The target was a MerR family transcriptional regulator from Gammaproteobacteria, possibly a single domain of it. Its site was mostly helical, combining hydrophobic patches with charged side chains and flanking loops.

Target sequence: MATEYSISDLAAEFDITTRTIRFYEEKGLLAPQRSGNSRIYTPAERTKLKLILRGKRLGFTLEESRSIIEMYDPEHGNSDQLQSLLAKIREKQAHLEQQLHDIEVMMVDLGEAEKNCLDAIAAEEA

Starting binder sequence: SKHLTLREKLENQALDQLMPIVIMRIMFLQDLQADPFIPEKEKEHAKKQEKFAILGLKILKASKN

Predicted complex (target, then binder):
């Protein structure tokens, strides 16, 4: 009674190659079960494939799609989702602080170049 | 008027990068809930996770400068 999809079913439904679906399995984005030599995809795996393909159309990286898949918990409706968002915010804050530092270093370097240029101009005007 | 500091501009850029990811997560959870072949217990868990993701999106929107 459980609904199952073959790799060919999914390839046909989404108009992609079976090679593409195997690539996503190799990357750990899909986890079909095996029945003999056949791969068996559940409705949840089909929905993960929908996410991957939508993300690709919208310019998301596979790593961004992976993070969404990895955060999903089919067994619990817990509040860990807010902790995951907090971790993402902190990651962006750290990256922003690095960008501000790099800009400060660049301003120092430009200031040194400006001083050297002014000194050369002054030496020519003497 | 609309004068943002460099820090505020970078903060807005970071928030603009996060919000689409949270939106995609909400859409994924909605797709799970709409699928008639997904077990009902799993749909219930997806619904709870969606409520938290929507709260997260509201927090991000409120944080923009």
């Amino acid at each position: 009674m459980a609904t199952e999809y073959s790799i060919s079913d999914l390839a046909a439904e989404f108009d992609i190659t079976t090679r593409t679906i195997r690539f996503y399995e190799e990357k750990g984005l899909l986890a079909p079960q095996r029945s003999g030599n056949s791969r068996i995809y559940t409705p949840a795996e089909r929905t993960k494939l929908k996410l991957i393909l939508r993300g690709k159309r919208l310019g998301f990286t596979l790593e961004e799609s992976r993070s969404i898949i990895e955060m999903y918990d089919p067994e619990h409706g817990n509040s860990d989702q807010l902790q995951s968002l907090l971790a993402k915010i902190r990651e962006k804050q750290a990256h922003l602080e690095q960008q501000l530092h790099d800009i400060e270093v660049m301003m120092v370097d430009l200031g040194e170049a400006e001083k050297n240029c002014l000194d050369a101009i002054a030496a020519e005007e003497a | 008027s609309k004068h943002l500091t460099l820090r505020e501009k970078l903060e807005n850029q970071a928030l603009d990068q996060l919000m689409p990811i949270v939106i995609m997560r909400i859409m994924f959870l909605q797709d799970l809930q709409a699928d008639p072949f997904i077990p009902e217990k799993e749909k219930e868990h997806a619904k709870k996770q969606e409520k938290f993701a929507i709260l997260g999106l509201k927090i991000l929107k409120a944080s923009k400068n």

The binder was a 65-residue minibinder with two helices joined by a loop. Its first helix ran from target Leu100 past Phe60 to Thr47, its loop lay by target Pro43, and its second helix followed target Tyr72 through Ile89. All structures and effects reported here were computed, not measured. Each variant was made from, and compared with, the best design so far, called the incumbent.

With the starting design as the baseline, Q17L, F37R and L60E sharply lowered predicted affinity, leaving no reliable pose. The replacements removed a hydrogen bond to target Lys92 and put charges where binder Phe37 had met target Thr3 and Pro43 and binder Leu60 had met target Leu85 and Ile89.

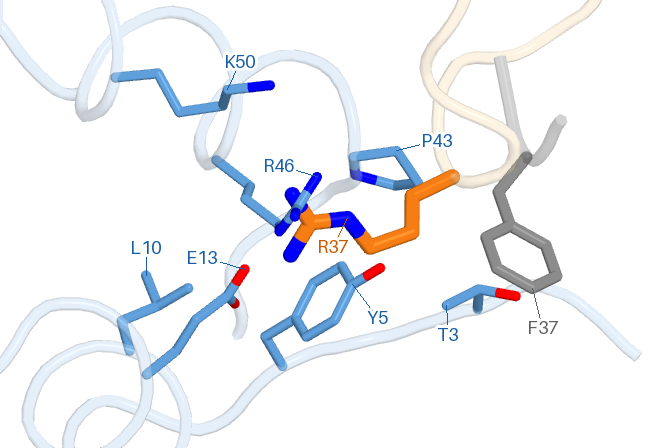
F37R overlaid on the earlier pose near target Thr3, Pro43 and Arg46, with the old side chain gray, the new one orange and target residues blue. In every panel, a dashed line is a polar contact in that particular model; some don't hold up in repeat predictions, and the text doesn't count them.

The computed binding call for A14I, D31P and F37L was a large loss, and the binder could not be placed with confidence. Proline could not keep the salt bridge from binder Asp31 to target Arg54 and may have distorted the first helix, although the accompanying replacements could also have contributed.

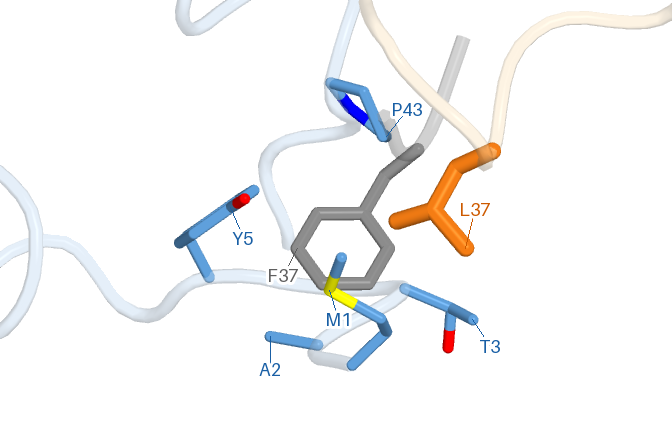
F37L beside target Thr3, Tyr5 and Pro43.

Carrying P20A and F37D, the binder was predicted to attach more firmly, and this variant became the incumbent. Binder Ala20 still rested on target Phe60, and alanine generally suits a helix better than proline. In the binder's loop, Asp37 kept the contacts with target Thr3 and Pro43 and added a hydrogen bond to Thr3. Either change could have outweighed the lost contact between binder Leu60 and target Leu85.

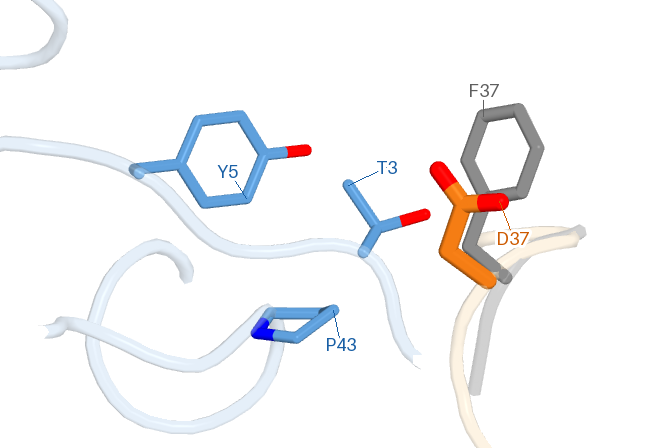
F37D beside target Thr3, Tyr5 and Pro43.

Against the new incumbent, D31E, Q49N and G56V greatly reduced predicted affinity and yielded no dependable structure. Binder Gln49 had hydrogen-bonded to the backbone of target Asp73 and His76, which the shorter asparagine might not reach. Glutamate lengthened the side chain paired with target Arg54, and valine added bulk near target Leu85.

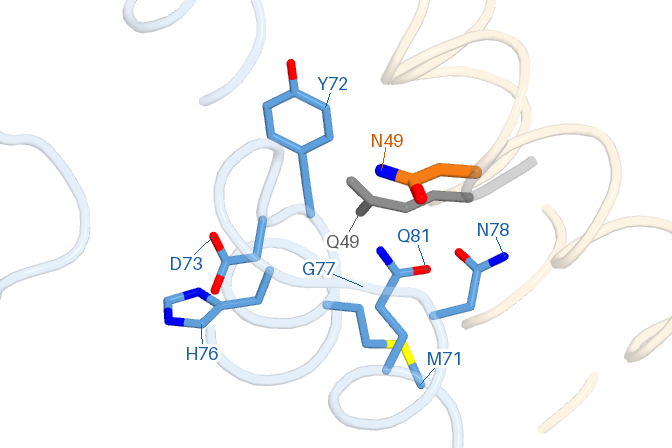
Q49N beside target Tyr72, Asp73, His76 and Gln81.

For L29F and H45N, the predicted result was a loss of binding. Binder Phe29 reached target Gln81 as well as Tyr72, and binder Asn45 kept backbone hydrogen bonds to the target loop around Pro74. Elsewhere, binder Ile21 lost target Phe60 and Glu64, and binder Arg25 switched its hydrogen bond from target Gln81 to Ser84. This rearrangement may have offset the local gains.

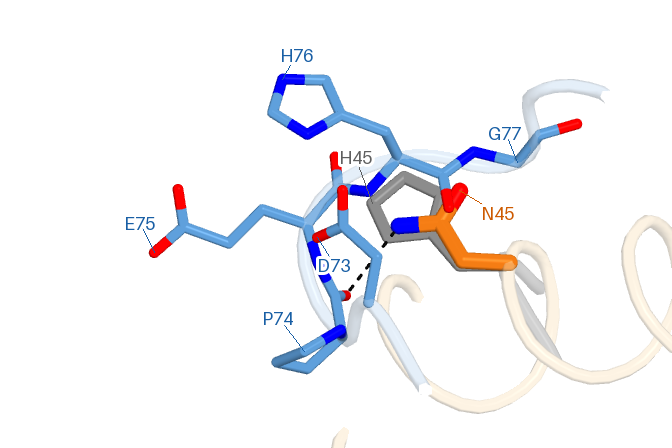
H45N beside target Pro74, Glu75, His76 and Gly77.

With I21W, R25N and F28I, the binder was expected to hold much less firmly. Binder Trp21 gave up target Phe60 and Glu64 while reaching Met71, Ser84, Leu85 and Lys88, and binder Asn25 kept the hydrogen bond to target Gln81. Binder Ile28 retained target Leu51 and Ile68 but lost Thr47, Lys48 and Tyr72, suggesting that it underfilled the space the phenyl ring had occupied. The bond from binder Asp37 to target Thr3 also disappeared.

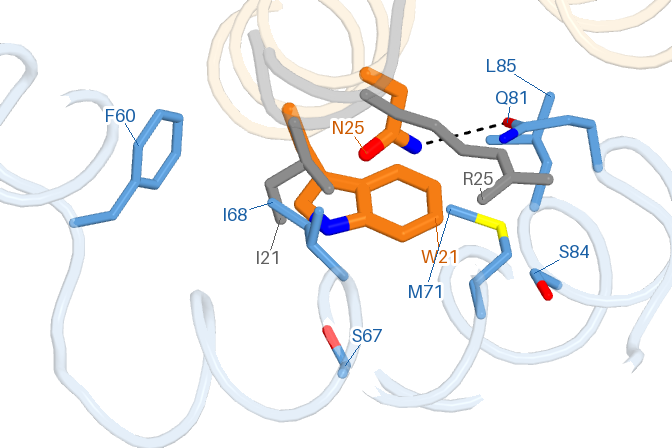
I21W and R25N among target Phe60, Ile68, Met71, Gln81 and Leu85.

Relative to the incumbent, M24T, I38V and L55F lowered predicted affinity severely, with no trustworthy pose. Binder Met24 had lain against target Arg54 and Phe60, and binder Ile38 against target Pro43 and Ala44, so shorter side chains may have left gaps. Phenylalanine enlarged a position that had only grazed target Leu82.

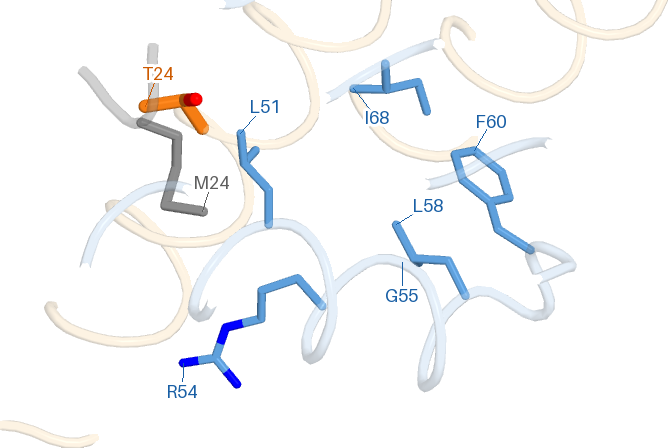
M24T near target Leu51, Arg54, Gly55 and Phe60.

The computed call for I21Y, R25Q and H45F was a gain in binding, and the variant became the incumbent, retaining P20A and F37D. Binder Tyr21 left target Phe60 but kept Glu64 and Ile68, reached Lys88 and hydrogen-bonded to Ser67, a bond tryptophan had not made. Binder Gln25 preserved the bond to target Gln81. Binder Phe45 exchanged backbone hydrogen bonds for packing along target Tyr72, Asp73, Pro74, Gly77 and Asn78, suggesting that this loop suited a broad ring.

Elsewhere, binder Asp31 added a salt bridge to target Lys50, binder Gln49 now bonded to the backbone of target Met71, and binder Leu29 and Glu42 lost target Tyr72. No single replacement could be credited.

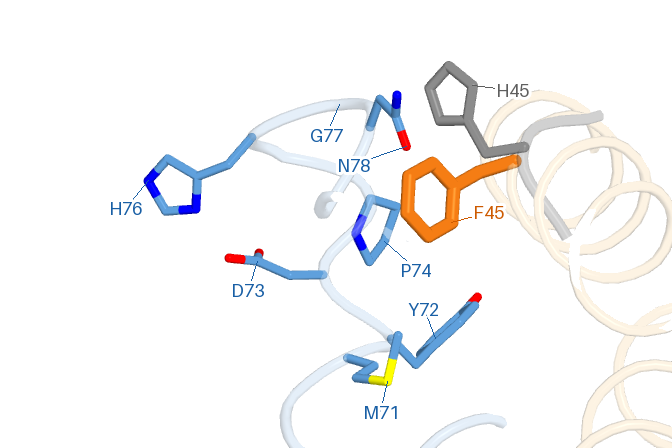
H45F beside target Tyr72, Asp73, Pro74, Gly77 and Asn78.

Bearing A46D, F52Y and A53V, the binder was predicted to attach far less firmly, and its placement was uncertain. Binder Ala46 and Ala53 had only brushed target Tyr72 and Gln81, respectively, while binder Phe52 had rested on target Gln81 and Leu82. The added charge, hydroxyl or branching may have fitted poorly along this face of the second helix.

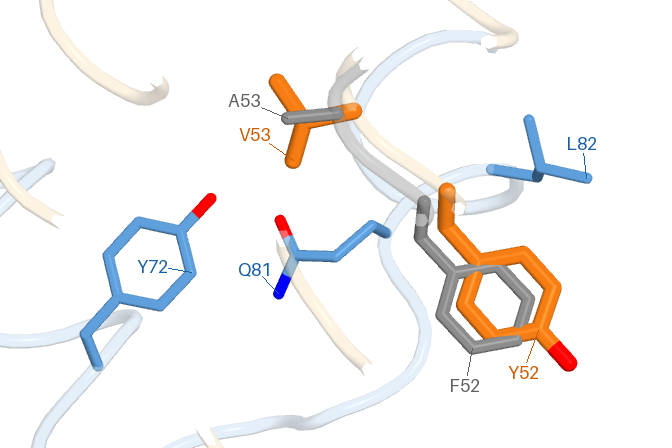
F52Y and A53V near target Tyr72, Gln81 and Leu82.

Compared with the incumbent, I38F and Q49K caused a large drop in predicted affinity. Binder Lys49 kept the hydrogen bond to the backbone of target Met71, while binder Phe38 retained target Ala44 but traded Pro43 for Tyr72. Binder Asp35 lost its salt bridge to target Arg46 and binder Glu42 left target Pro74, consistent with a disturbance around the binder's loop.

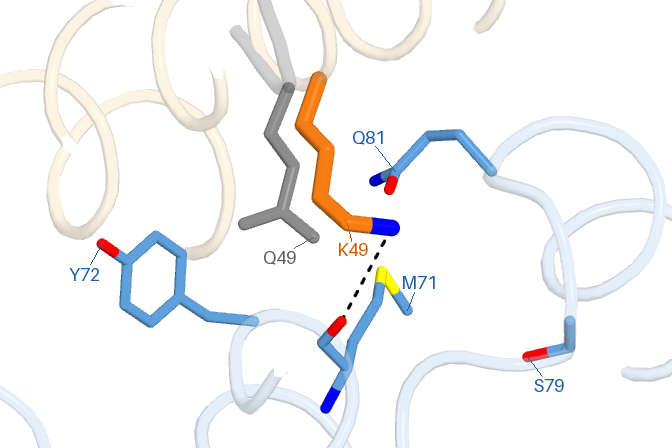
Q49K beside target Met71, Tyr72, Ser79 and Gln81.

The modelled outcome for L6Y, A46F and F52L was a large loss of binding, accompanied by a shifted pose. Binder Tyr6 only skimmed target Ile103, whereas leucine had engaged both Leu100 and Ile103. Binder Phe46 reached target Leu51, and binder Leu52 traded target Gln81 for Asp80. Binder Arg7 and Leu10 also left target Leu100, and Arg7 lost its salt bridge to target Glu97, suggesting that the start of the first helix had lost its anchorage.

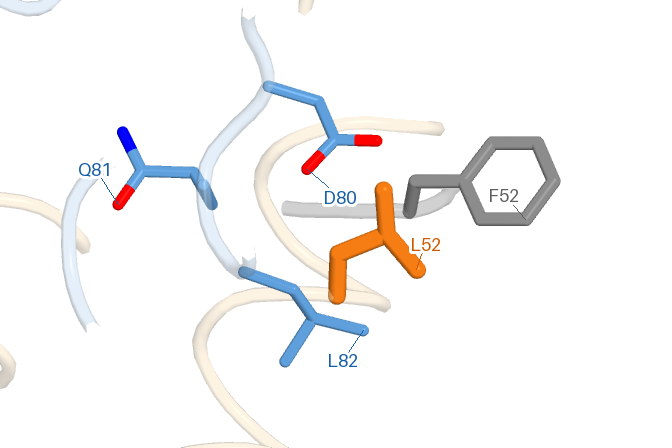
F52L beside target Asp80, Gln81 and Leu82.

Carrying D31L and Q49E, the binder was expected to attach much more weakly. Uncharged binder Leu31 forfeited the salt bridges to target Lys50 and Arg54 and made only marginal contact with Thr47. Binder Glu49 exchanged the backbone bond to target Met71 for bonds to Ser79 and Gln81, which apparently did not compensate.

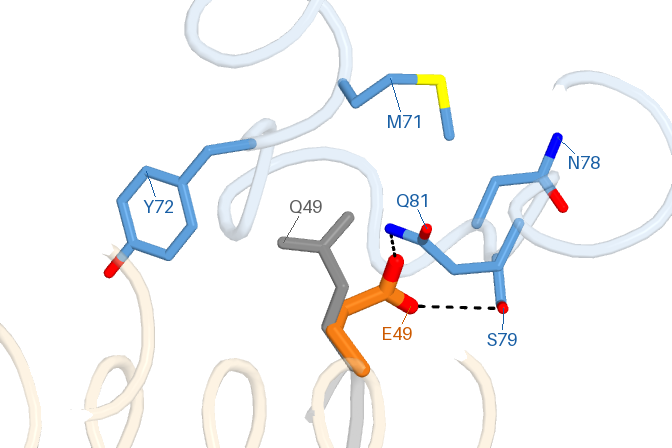
Q49E beside target Met71, Ser79 and Gln81.

With the incumbent as the baseline, A14S, E42D and L60G lowered predicted affinity steeply and left the pose unresolved. Glycine removed the binder side chain that had met target Ile89, aspartate shortened the one against target Pro74, and serine added polarity beside target Lys92. All are also weaker helix formers than the residues they replaced.

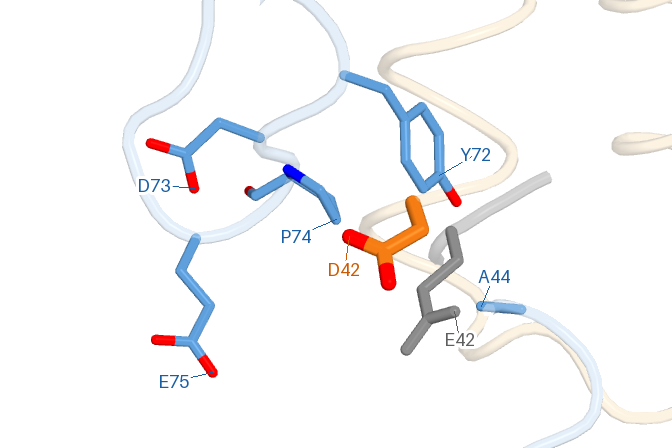
E42D overlaid on the earlier pose near target Tyr72, Pro74 and Glu75.

The predicted binding call for A14V, I38Q and Q49I was a large loss. Binder Val14 still touched target Lys92, but binder Gln17 lost its hydrogen bond to that residue. Binder Gln38 bonded to the backbone of target Ala44 while giving up Pro43, and binder Ile49 replaced the backbone bond to target Met71 with packing on Met71, Ser79 and Gln81. Binder Leu6 and Ala20 also left target Leu100 and Phe60, respectively, so the cost may have been spread along the interface.

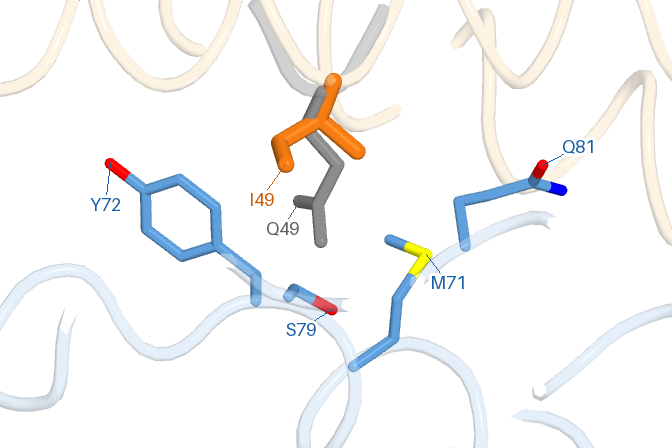
Q49I beside target Met71, Ser79 and Gln81.

With A14Q, A20S and A46L, the binder was modelled as attaching far less firmly. Local contacts explained little: binder Gln14 still met target Lys92, binder Ser20 still met target Phe60, and binder Leu46 remained at the fringe of target Tyr72. However, binder Leu6 and Leu10 lost target Leu100 and binder Leu18 lost target Lys92, which suggested a loosened first helix.

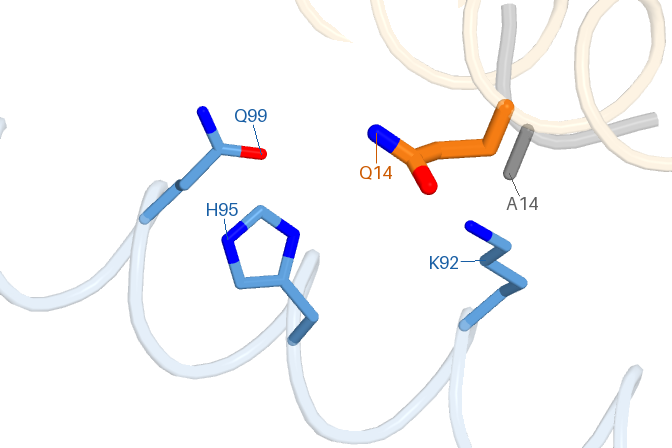
A14Q near target Lys92, His95 and Gln99.

Set against the incumbent, E42N and F52L greatly lowered predicted affinity. Binder Asn42 left target Pro74 and only grazed Tyr72, while binder Leu52 kept target Gln81 and Leu82 and added Asp80. More distant losses may have mattered, including the bond from binder Tyr21 to target Ser67 and the packing of binder Leu6 on target Leu100 and binder Phe45 on target Asp73.

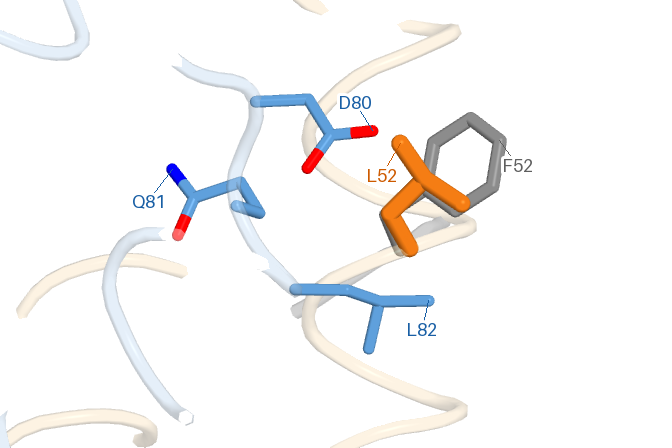
F52L next to target Asp80, Gln81 and Leu82.

The best design overall carried P20A, I21Y, R25Q, F37D and H45F. It had a confidently modelled interface and was predicted to bind far better than the starting design.

Final binder sequence: SKHLTLREKLENQALDQLMAYVIMQIMFLQDLQADPDIPEKEKEFAKKQEKFAILGLKILKASKN

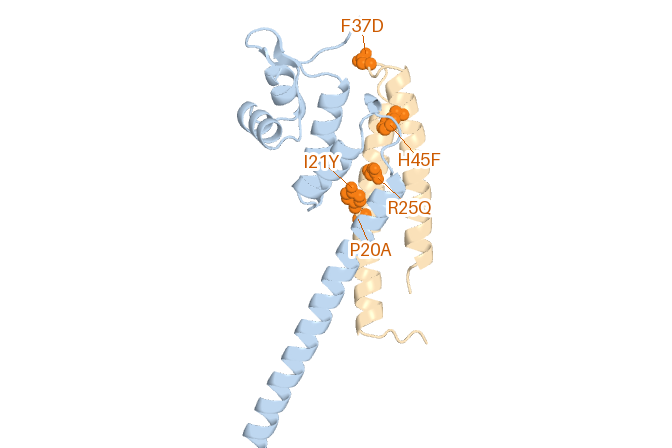
The final complex, with the target pale blue, the binder pale orange and side chains that differ from the start as orange spheres.

Because replacements were always combined, the preferences at individual positions remained inferences. The predictions favored a hydrophobic track along the binder's first helix: Leu6 and Leu10 against target Leu100, Leu18 against target Ile89, Ala20 and Met24 against target Phe60, and aromatic Phe28 among target Leu51, Ile68 and Tyr72. Beyond it, they favored nonpolar binder Ile38 on target Pro43, Phe45 on the target's Pro74 loop, Phe52 on target Leu82 and Leu60 on target Ile89.

The favored polar pairings were acidic binder Asp31 and Asp35 with target Lys50, Arg54 and Arg46, and basic binder Arg7 with target Glu97. Hydrogen bonds linked binder Gln17, Tyr21, Gln25, Asp37 and Gln49 to target Lys92, Ser67, Gln81, Thr3 and the Met71 backbone, respectively. The predictions disfavored variants that enlarged binder Ala14 or Ala46, shortened Met24, Phe28 or Glu42, or replaced Asp31, Ile38, Gln49, Phe52 or Leu60, even with chemically similar residues.